# Reshaping a nanobody against an Umezawaea tRNA-binding domain protein

The target was a tRNA-binding domain-containing protein from Umezawaea, possibly just one domain of it. The site combined a largely hydrophobic patch of β-strands, carrying some acidic side chains, with the neighbouring loops.

Target sequence: MSTDVVVGLVVEVHIHPGGDFIRLAMVDIGSSMVQIVFGGPDLVCAGDFVPVAPPGTRLPGRKKMRRAKFRGQISHGMLGSAAEFGWQPDGPDEVALLNPSGLHPGSRLDGARWPDLQAEMRPGHLELRERWAARLRTPNKVRG

Starting nanobody (VHH): EVQLVESGGGLVQAGGSLRLSCVASGITISDKLLAWYRQPPGNERDWVATIFKSKRVYADSVKGRFTVSRDNAKNTLYLQMNSLEPEDTATYYCWDRGSNIWGQGTLVTVSS

In silico complex, binder last:
Amino acid sequence: MSTDVVVGLVVEVHIHPGGDFIRLAMVDIGSSMVQIVFGGPDLVCAGDFVPVAPPGTRLPGRKKMRRAKFRGQISHGMLGSAAEFGWQPDGPDEVALLNPSGLHPGSRLDGARWPDLQAEMRPGHLELRERWAARLRTPNKVRG
Amino acid sequence: EVQLVESGGGLVQAGGSLRLSCVASGITISDKLLAWYRQPPGNERDWVATIFKSKRVYADSVKGRFTVSRDNAKNTLYLQMNSLEPEDTATYYCWDRGSNIWGQGTLVTVSS
Repeated sequence: MSTDVVVGLVVEVHIHPGGDFIRLAMVDIGSSMVQIVFGGPDLVCAGDFVPVAPPGTRLPGRKKMRRAKFRGQISHGMLGSAAEFGWQPDGPDEVALLNPSGLHPGSRLDGARWPDLQAEMRPGHLELRERWAARLRTPNKVRG
Repeated sequence: EVQLVESGGGLVQAGGSLRLSCVASGITISDKLLAWYRQPPGNERDWVATIFKSKRVYADSVKGRFTVSRDNAKNTLYLQMNSLEPEDTATYYCWDRGSNIWGQGTLVTVSS
């Protein structure tokens, strides 16, 4: 009936031209390659499998997903957390990472398989987490 | 009709190398998104590597050992597999995103 959350493979991640707290992902969702804008603190790297809510998807407690423009860049859907998709209502508010075993881009995701689908963090994610943590601390510790 | 035909599989000793080929017909593979997957015996089909334009991404289990590439003149996708381990034993498939077509697979067996 409605557009479902699908598996995406992140092929590229770029810094958004309008600021380094916003990033762009080029994501293979099987049927197409789409650009998605997401928040800088989210731990998303090239090679990650992620759940994608393309335009037309209805999320719990939300209006139907639409294309959106963020500082001149179009986002064709959303990367979301397990909580946002209703798979784990009390789960963390961070983009879900999927274990790629048995998945391929464009497959519809069944939230009943969460958390069995959840990926472990990789060294690249841990490095990214440390960079963001350091960035948030730096203004208080470095004074001119 | 889009067809993908894998070849180059076989029996190899641990630590060895193999190069798999995937010849495409019915499409031109330049700049397209293509991927390698593998299915270990009795297990699900797992992603191995993807190539899109100049970008190449790899599953953690193969990073540094496997290289995906393509030869546009031959319309062929390759997977160079080095430092093979018994855990790499699987049927390897190529996949074209645009057509959602899989090849028939080629079996790689890595003996200890």

Every structure and binding effect here was computed, not measured. Each candidate was built on the best design so far, called the template, and all replacements were in the nanobody. Numbering is sequential along each chain and follows no antibody scheme.

## 1. Phe52Ile and Lys55Tyr

The first candidate changed CDR2, where Phe52 lay against target Val11 and Met33, and Lys55 against target Val11 and Glu12. The calculation disfavored the pair. No reliable pose emerged, and the effect of losing the ring could not be separated from that of losing the charge.

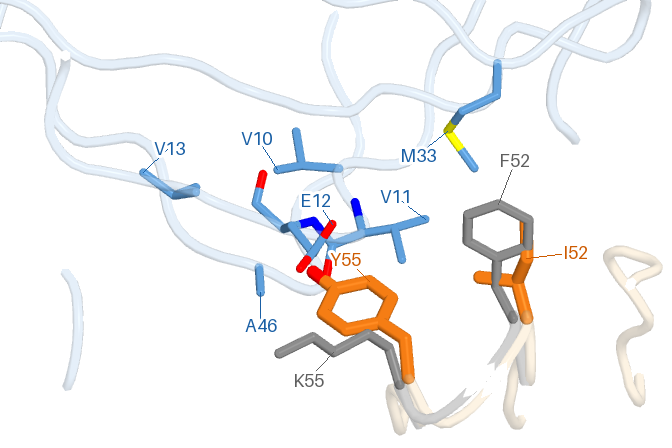
Phe52Ile and Lys55Tyr laid onto the template's pose, with old side chains gray, new ones orange and target residues, including Val11, Glu12 and Met33, blue. In every panel, a dashed line is a polar contact in that particular model; the text goes by what most predictions agree on, which may be fewer bonds.

## 2. Phe52Met

Methionine alone replaced the ring that touched target Val11 and Met33. The modelled interaction got weaker, and the binder could not be placed with confidence. Hydrophobicity was apparently not enough, perhaps because a flexible chain offers a less definite packing surface than a flat ring.

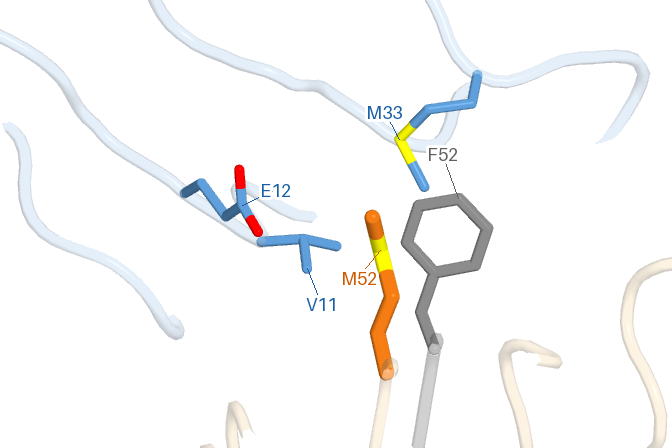
Phe52Met beside target Val11, Glu12 and Met33.

## 3. Leu33Arg and Phe52Tyr

Leu33 in CDR1, resting on target Asp28, became arginine, while Phe52, over target Val11 and Met33, gained a hydroxyl. This candidate was expected to be a weaker binder. Its pose was too uncertain to show whether arginine paired with the aspartate. Both replacements added polarity, and either might have disturbed the packing.

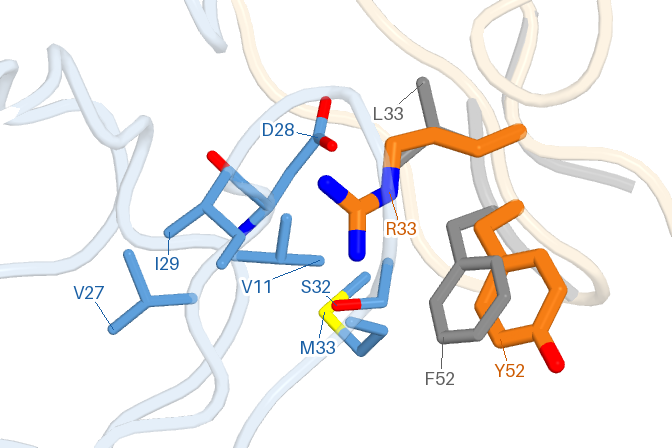
Leu33Arg and Phe52Tyr laid onto the template's pose, near target Val11, Asp28 and Met33.

## 4. Val57Gly

Glycine removed the CDR2 side chain that met target Ala46. The predicted interaction weakened, leaving no dependable pose. Lost hydrophobic contact or a looser backbone could have been responsible.

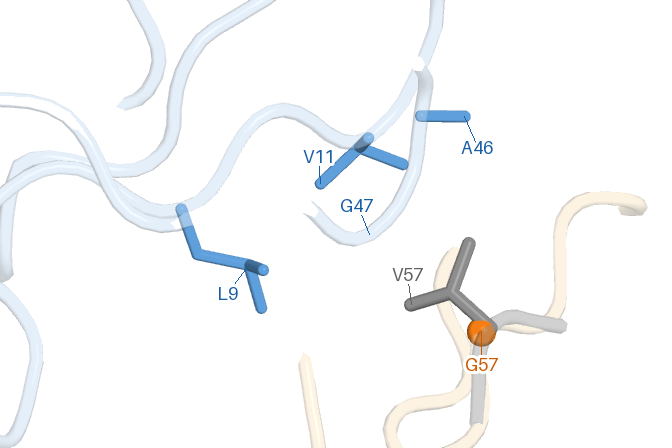
Val57Gly superimposed on the template's pose, with target Leu9, Val11, Ala46 and Gly47.

## 5. Gly98Pro

Proline went into CDR3 in place of a glycine with no consistent target contact. The calculation favored it, and this candidate became the template.

Pro98 only grazed target Gly30. Elsewhere, binder Leu33 reached target Met33, Phe52 left target Val11, and Arg97 stopped packing against target Asp28 and Ser32. These contacts did not readily explain the gain; proline may have helped by restricting the loop's backbone.

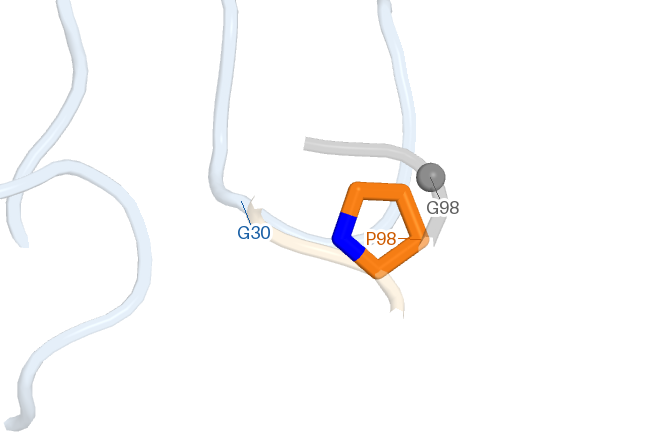
Gly98Pro next to target Gly30.

## 6. Lys55Val

In the new template, Lys55 leaned on target Glu12 and formed a salt bridge with it. Putting valine there made the modelled interaction weaker. The pose was unresolved, but a short, neutral side chain cannot keep that ion pair, which was the likely cost.

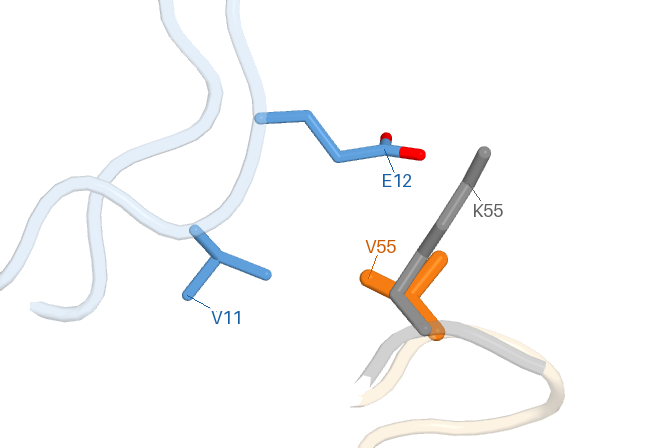
Lys55Val with target Val11 and Glu12.

## 7. Phe52Trp and Ser54Asp

Two CDR2 residues changed together: Phe52, by now touching only target Met33, and Ser54, which had no steady partner. The result was expected to be a much stronger binder, and both replacements were carried forward.

Trp52 spanned target Val11, Met26 and Met33, and binder Val57 picked up target Gly47. Asp54 made no lasting contact. The broad indole plausibly covered the hydrophobic patch better, although neither replacement was tried alone and the gain belonged to the pair.

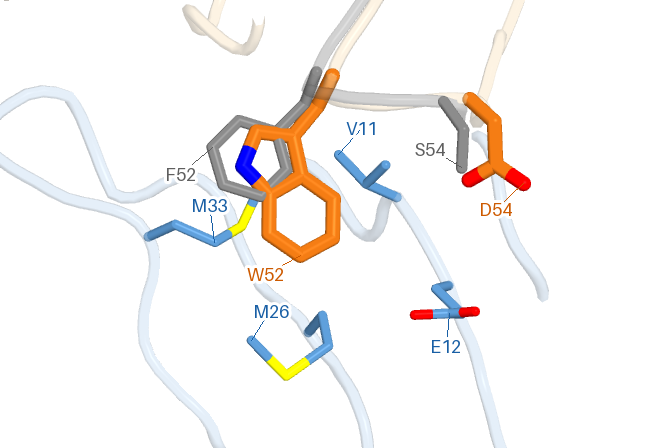
Phe52Trp and Ser54Asp with target Val11, Glu12, Met26 and Met33.

## 8. Trp52Tyr

With Asp54 retained, tyrosine replaced the indole lying across target Val11, Met26 and Met33. This was disfavored by the calculation. Of those partners Tyr52 kept only Met33, and binder Val57 lost target Gly47. Binder Lys63 no longer sat near the like charge of target Arg122, but any relief was insufficient. The comparison suggested that tryptophan's reach mattered beyond simply being aromatic.

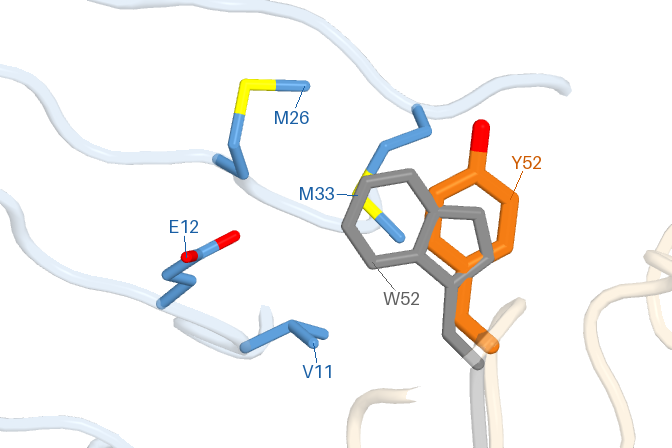
Trp52Tyr near target Val11, Glu12, Met26 and Met33.

## 9. Thr50Ser

Thr50 in CDR2 sat against target Leu9, and serine kept its hydroxyl while removing its methyl group. Predicted binding became weaker. Ser50 scarcely reached the leucine, and binder Val57 again lost target Gly47, so the methyl probably filled a small but useful space.

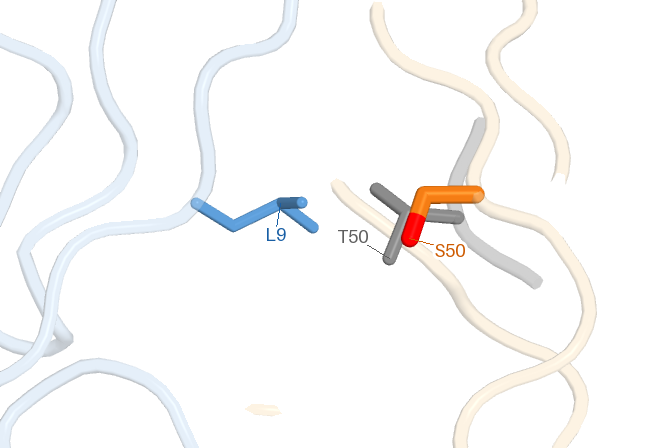
Thr50Ser beside target Leu9.

## 10. Thr50Ile

Isoleucine kept the branching of the threonine on target Leu9 but exchanged its hydroxyl for an ethyl group. The modelled interaction got much weaker, with no trustworthy pose. The space may have been too tight, or the hydroxyl may have had a role of its own.

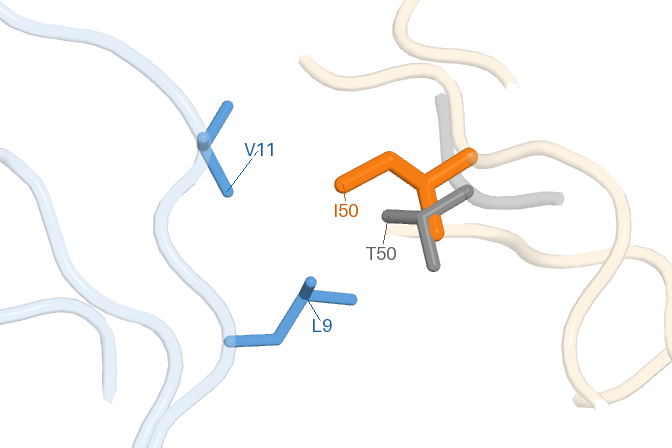
Thr50Ile with target Leu9 and Val11.

## 11. Val57Tyr

Val57, nestled among target Val11, Ala46 and Gly47, became tyrosine. The calculation strongly disfavored this candidate.

Tyr57 lay on target Val11 and Glu12, and the whole binder shifted. Its Trp47 traded target Phe49 for Val11 and Gly47, and its Leu33 gained target Ser32. Binder Tyr37 lost target His104, while Asp46 lost its hydrogen bond to the backbone of target Gly102. The ring seemed too large to fit without displacing the framework.

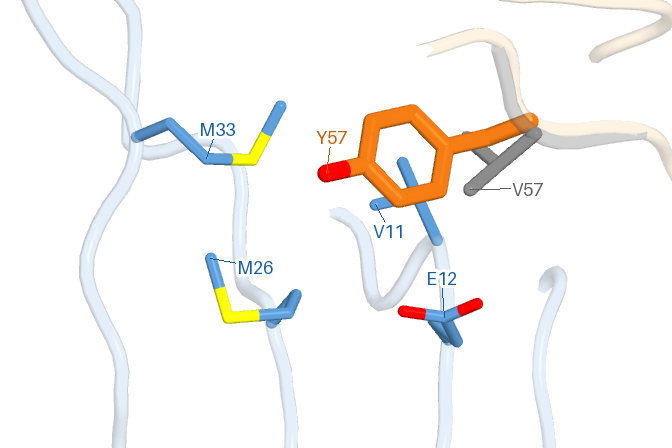
Val57Tyr with the old binder laid onto the new pose, near target Val11, Glu12, Met26 and Met33.

## 12. Leu33Phe

Phenylalanine replaced the leucine bridging target Asp28 and Met33. A weaker binder was predicted. Phe33 held the methionine but not the aspartate, and binder Val57 came away from target Gly47. The rigid ring presumably matched this spot less well than a branched aliphatic chain.

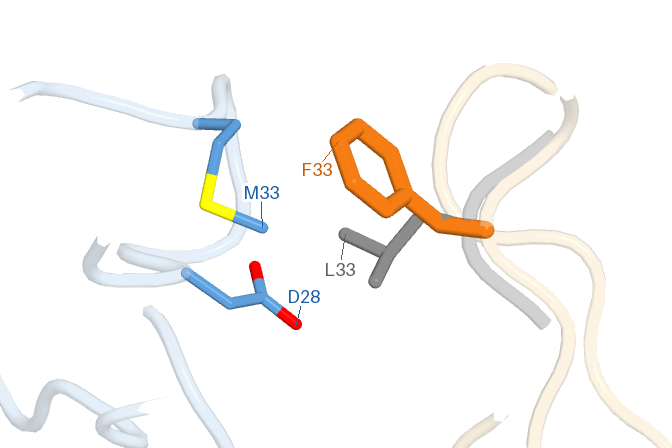
Leu33Phe with target Asp28 and Met33.

## 13. Thr50Arg

The threonine against target Leu9 next became a long, positively charged arginine. Modelled binding weakened sharply, and no convincing placement was found. Together with serine and isoleucine, this suggested a snug site suited to threonine, where burying a charge could add a further penalty.

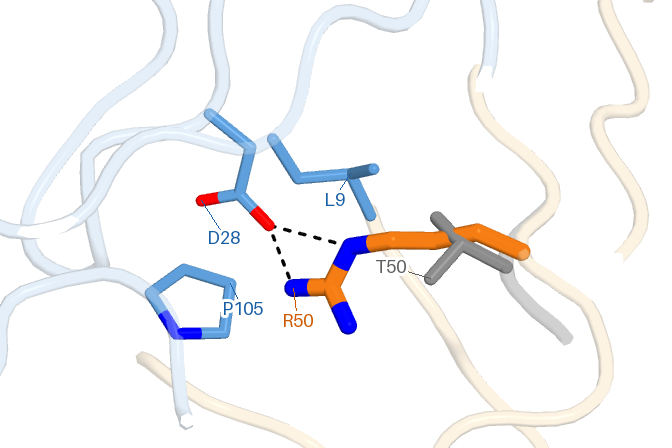
Thr50Arg with target Leu9, Asp28 and Pro105.

## 14. Leu33Phe and Arg97Phe

Phenylalanines replaced both Leu33, on target Asp28 and Met33, and CDR3 Arg97, which lay against target Gly30 and hydrogen-bonded to its backbone. The pair was heavily disfavored by the calculation, and its pose remained uncertain. Leu33Phe alone had cost less, so the second ring probably added to the damage, perhaps by crowding the target loop.

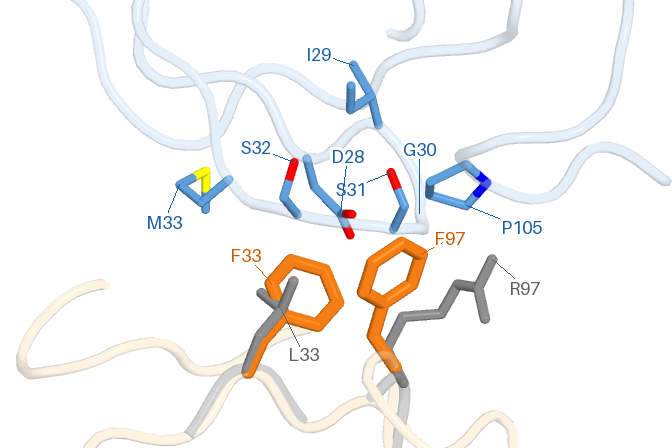
Leu33Phe and Arg97Phe laid onto the template's pose, near target Asp28 through Met33 and Pro105.

## 15. Leu33His

Histidine put a polar ring where leucine touched target Asp28 and Met33. This candidate was expected to be a much weaker binder.

Yet His33 kept both partners, added target Ser32, and hydrogen-bonded to target Asp28 and the Gly30 backbone. Binder Asp46 also gained a hydrogen bond to target Ser101, though Val57 lost target Gly47. The contacts did not explain the outcome; possibly the new bonds failed to repay the cost of stripping water from polar groups.

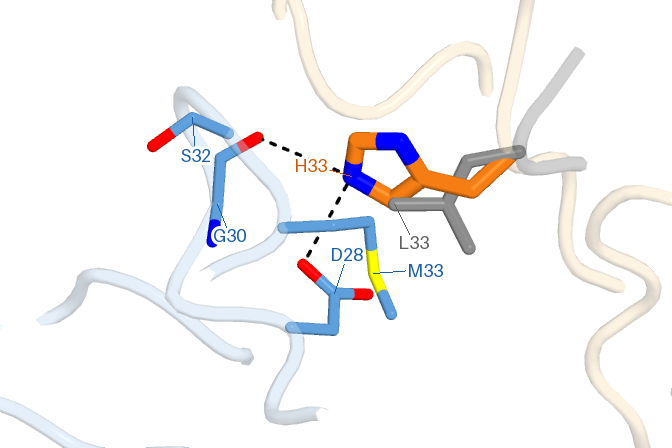
Leu33His among target Asp28, Gly30, Ser32 and Met33.

## 16. Arg97Gly

Glycine removed the arginine side chain at target Gly30, where Arg97 had packed and bonded to the backbone. The modelled interaction got stronger, and the replacement was kept.

Gly97 only brushed target Gly30 and Ser31. In the framework, however, Arg45 gained a backbone-to-backbone hydrogen bond with target Gly102, and Asp46 packed against and hydrogen-bonded to target Ser101. Binder Trp52 lost target Val11, and Val57 lost target Gly47. Removing bulk may have let the framework settle against the target, consistent with the poor showing of the pair containing Phe97.

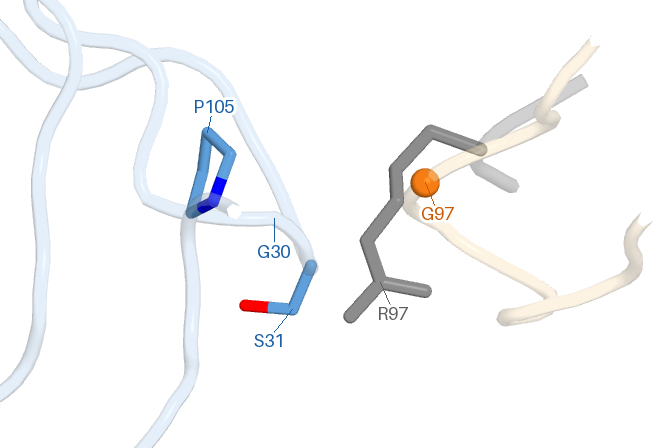
Arg97Gly near target Gly30, Ser31 and Pro105.

## The final design and what the target preferred

Candidate 16 was the best design, carrying Phe52Trp, Ser54Asp, Arg97Gly and Gly98Pro. It was expected to be a much stronger binder than the starting nanobody, and its interface was predicted with confidence.

Final sequence: EVQLVESGGGLVQAGGSLRLSCVASGITISDKLLAWYRQPPGNERDWVATIWKDKRVYADSVKGRFTVSRDNAKNTLYLQMNSLEPEDTATYYCWDGPSNIWGQGTLVTVSS

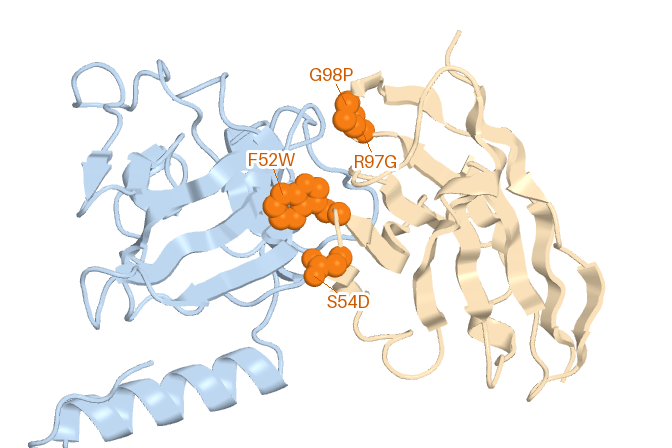
The final complex, with the target pale blue, the binder pale orange and side chains that differ from the start as orange spheres.

On the strands, the predictions favored one broad aromatic surrounded by closely fitting smaller residues. Binder Trp52, which arrived with Asp54, covered target Met26 and Met33. Around it, Leu33 met target Asp28 and Met33, Thr50 met target Leu9, and Val57 met target Val11, while Lys55 supplied a positive charge for target Glu12. In CDR3 the preference was for glycine at 97 and proline at 98, the latter ending up against target Ser31.

Much of the remaining interface was never varied. Binder Trp47 lay on target Leu9, Gly47 and Phe49, and binder residues 44 to 46 held the target loop at Ser101 and Gly102. Binder Tyr37, Trp95 and Trp102 gathered around target His104. Binder Asp60 formed a salt bridge with target Arg122, although nearby binder Lys63 remained a possible source of repulsion.

The predictions argued against smaller side chains at binder position 52, rings at 33, trading the lysine at 55 for valine, and either shrinking or enlarging the residues at 50 and 57. Overall they appeared to favor a close fit of shape, and extra hydrogen bonds alone did not ensure a better design.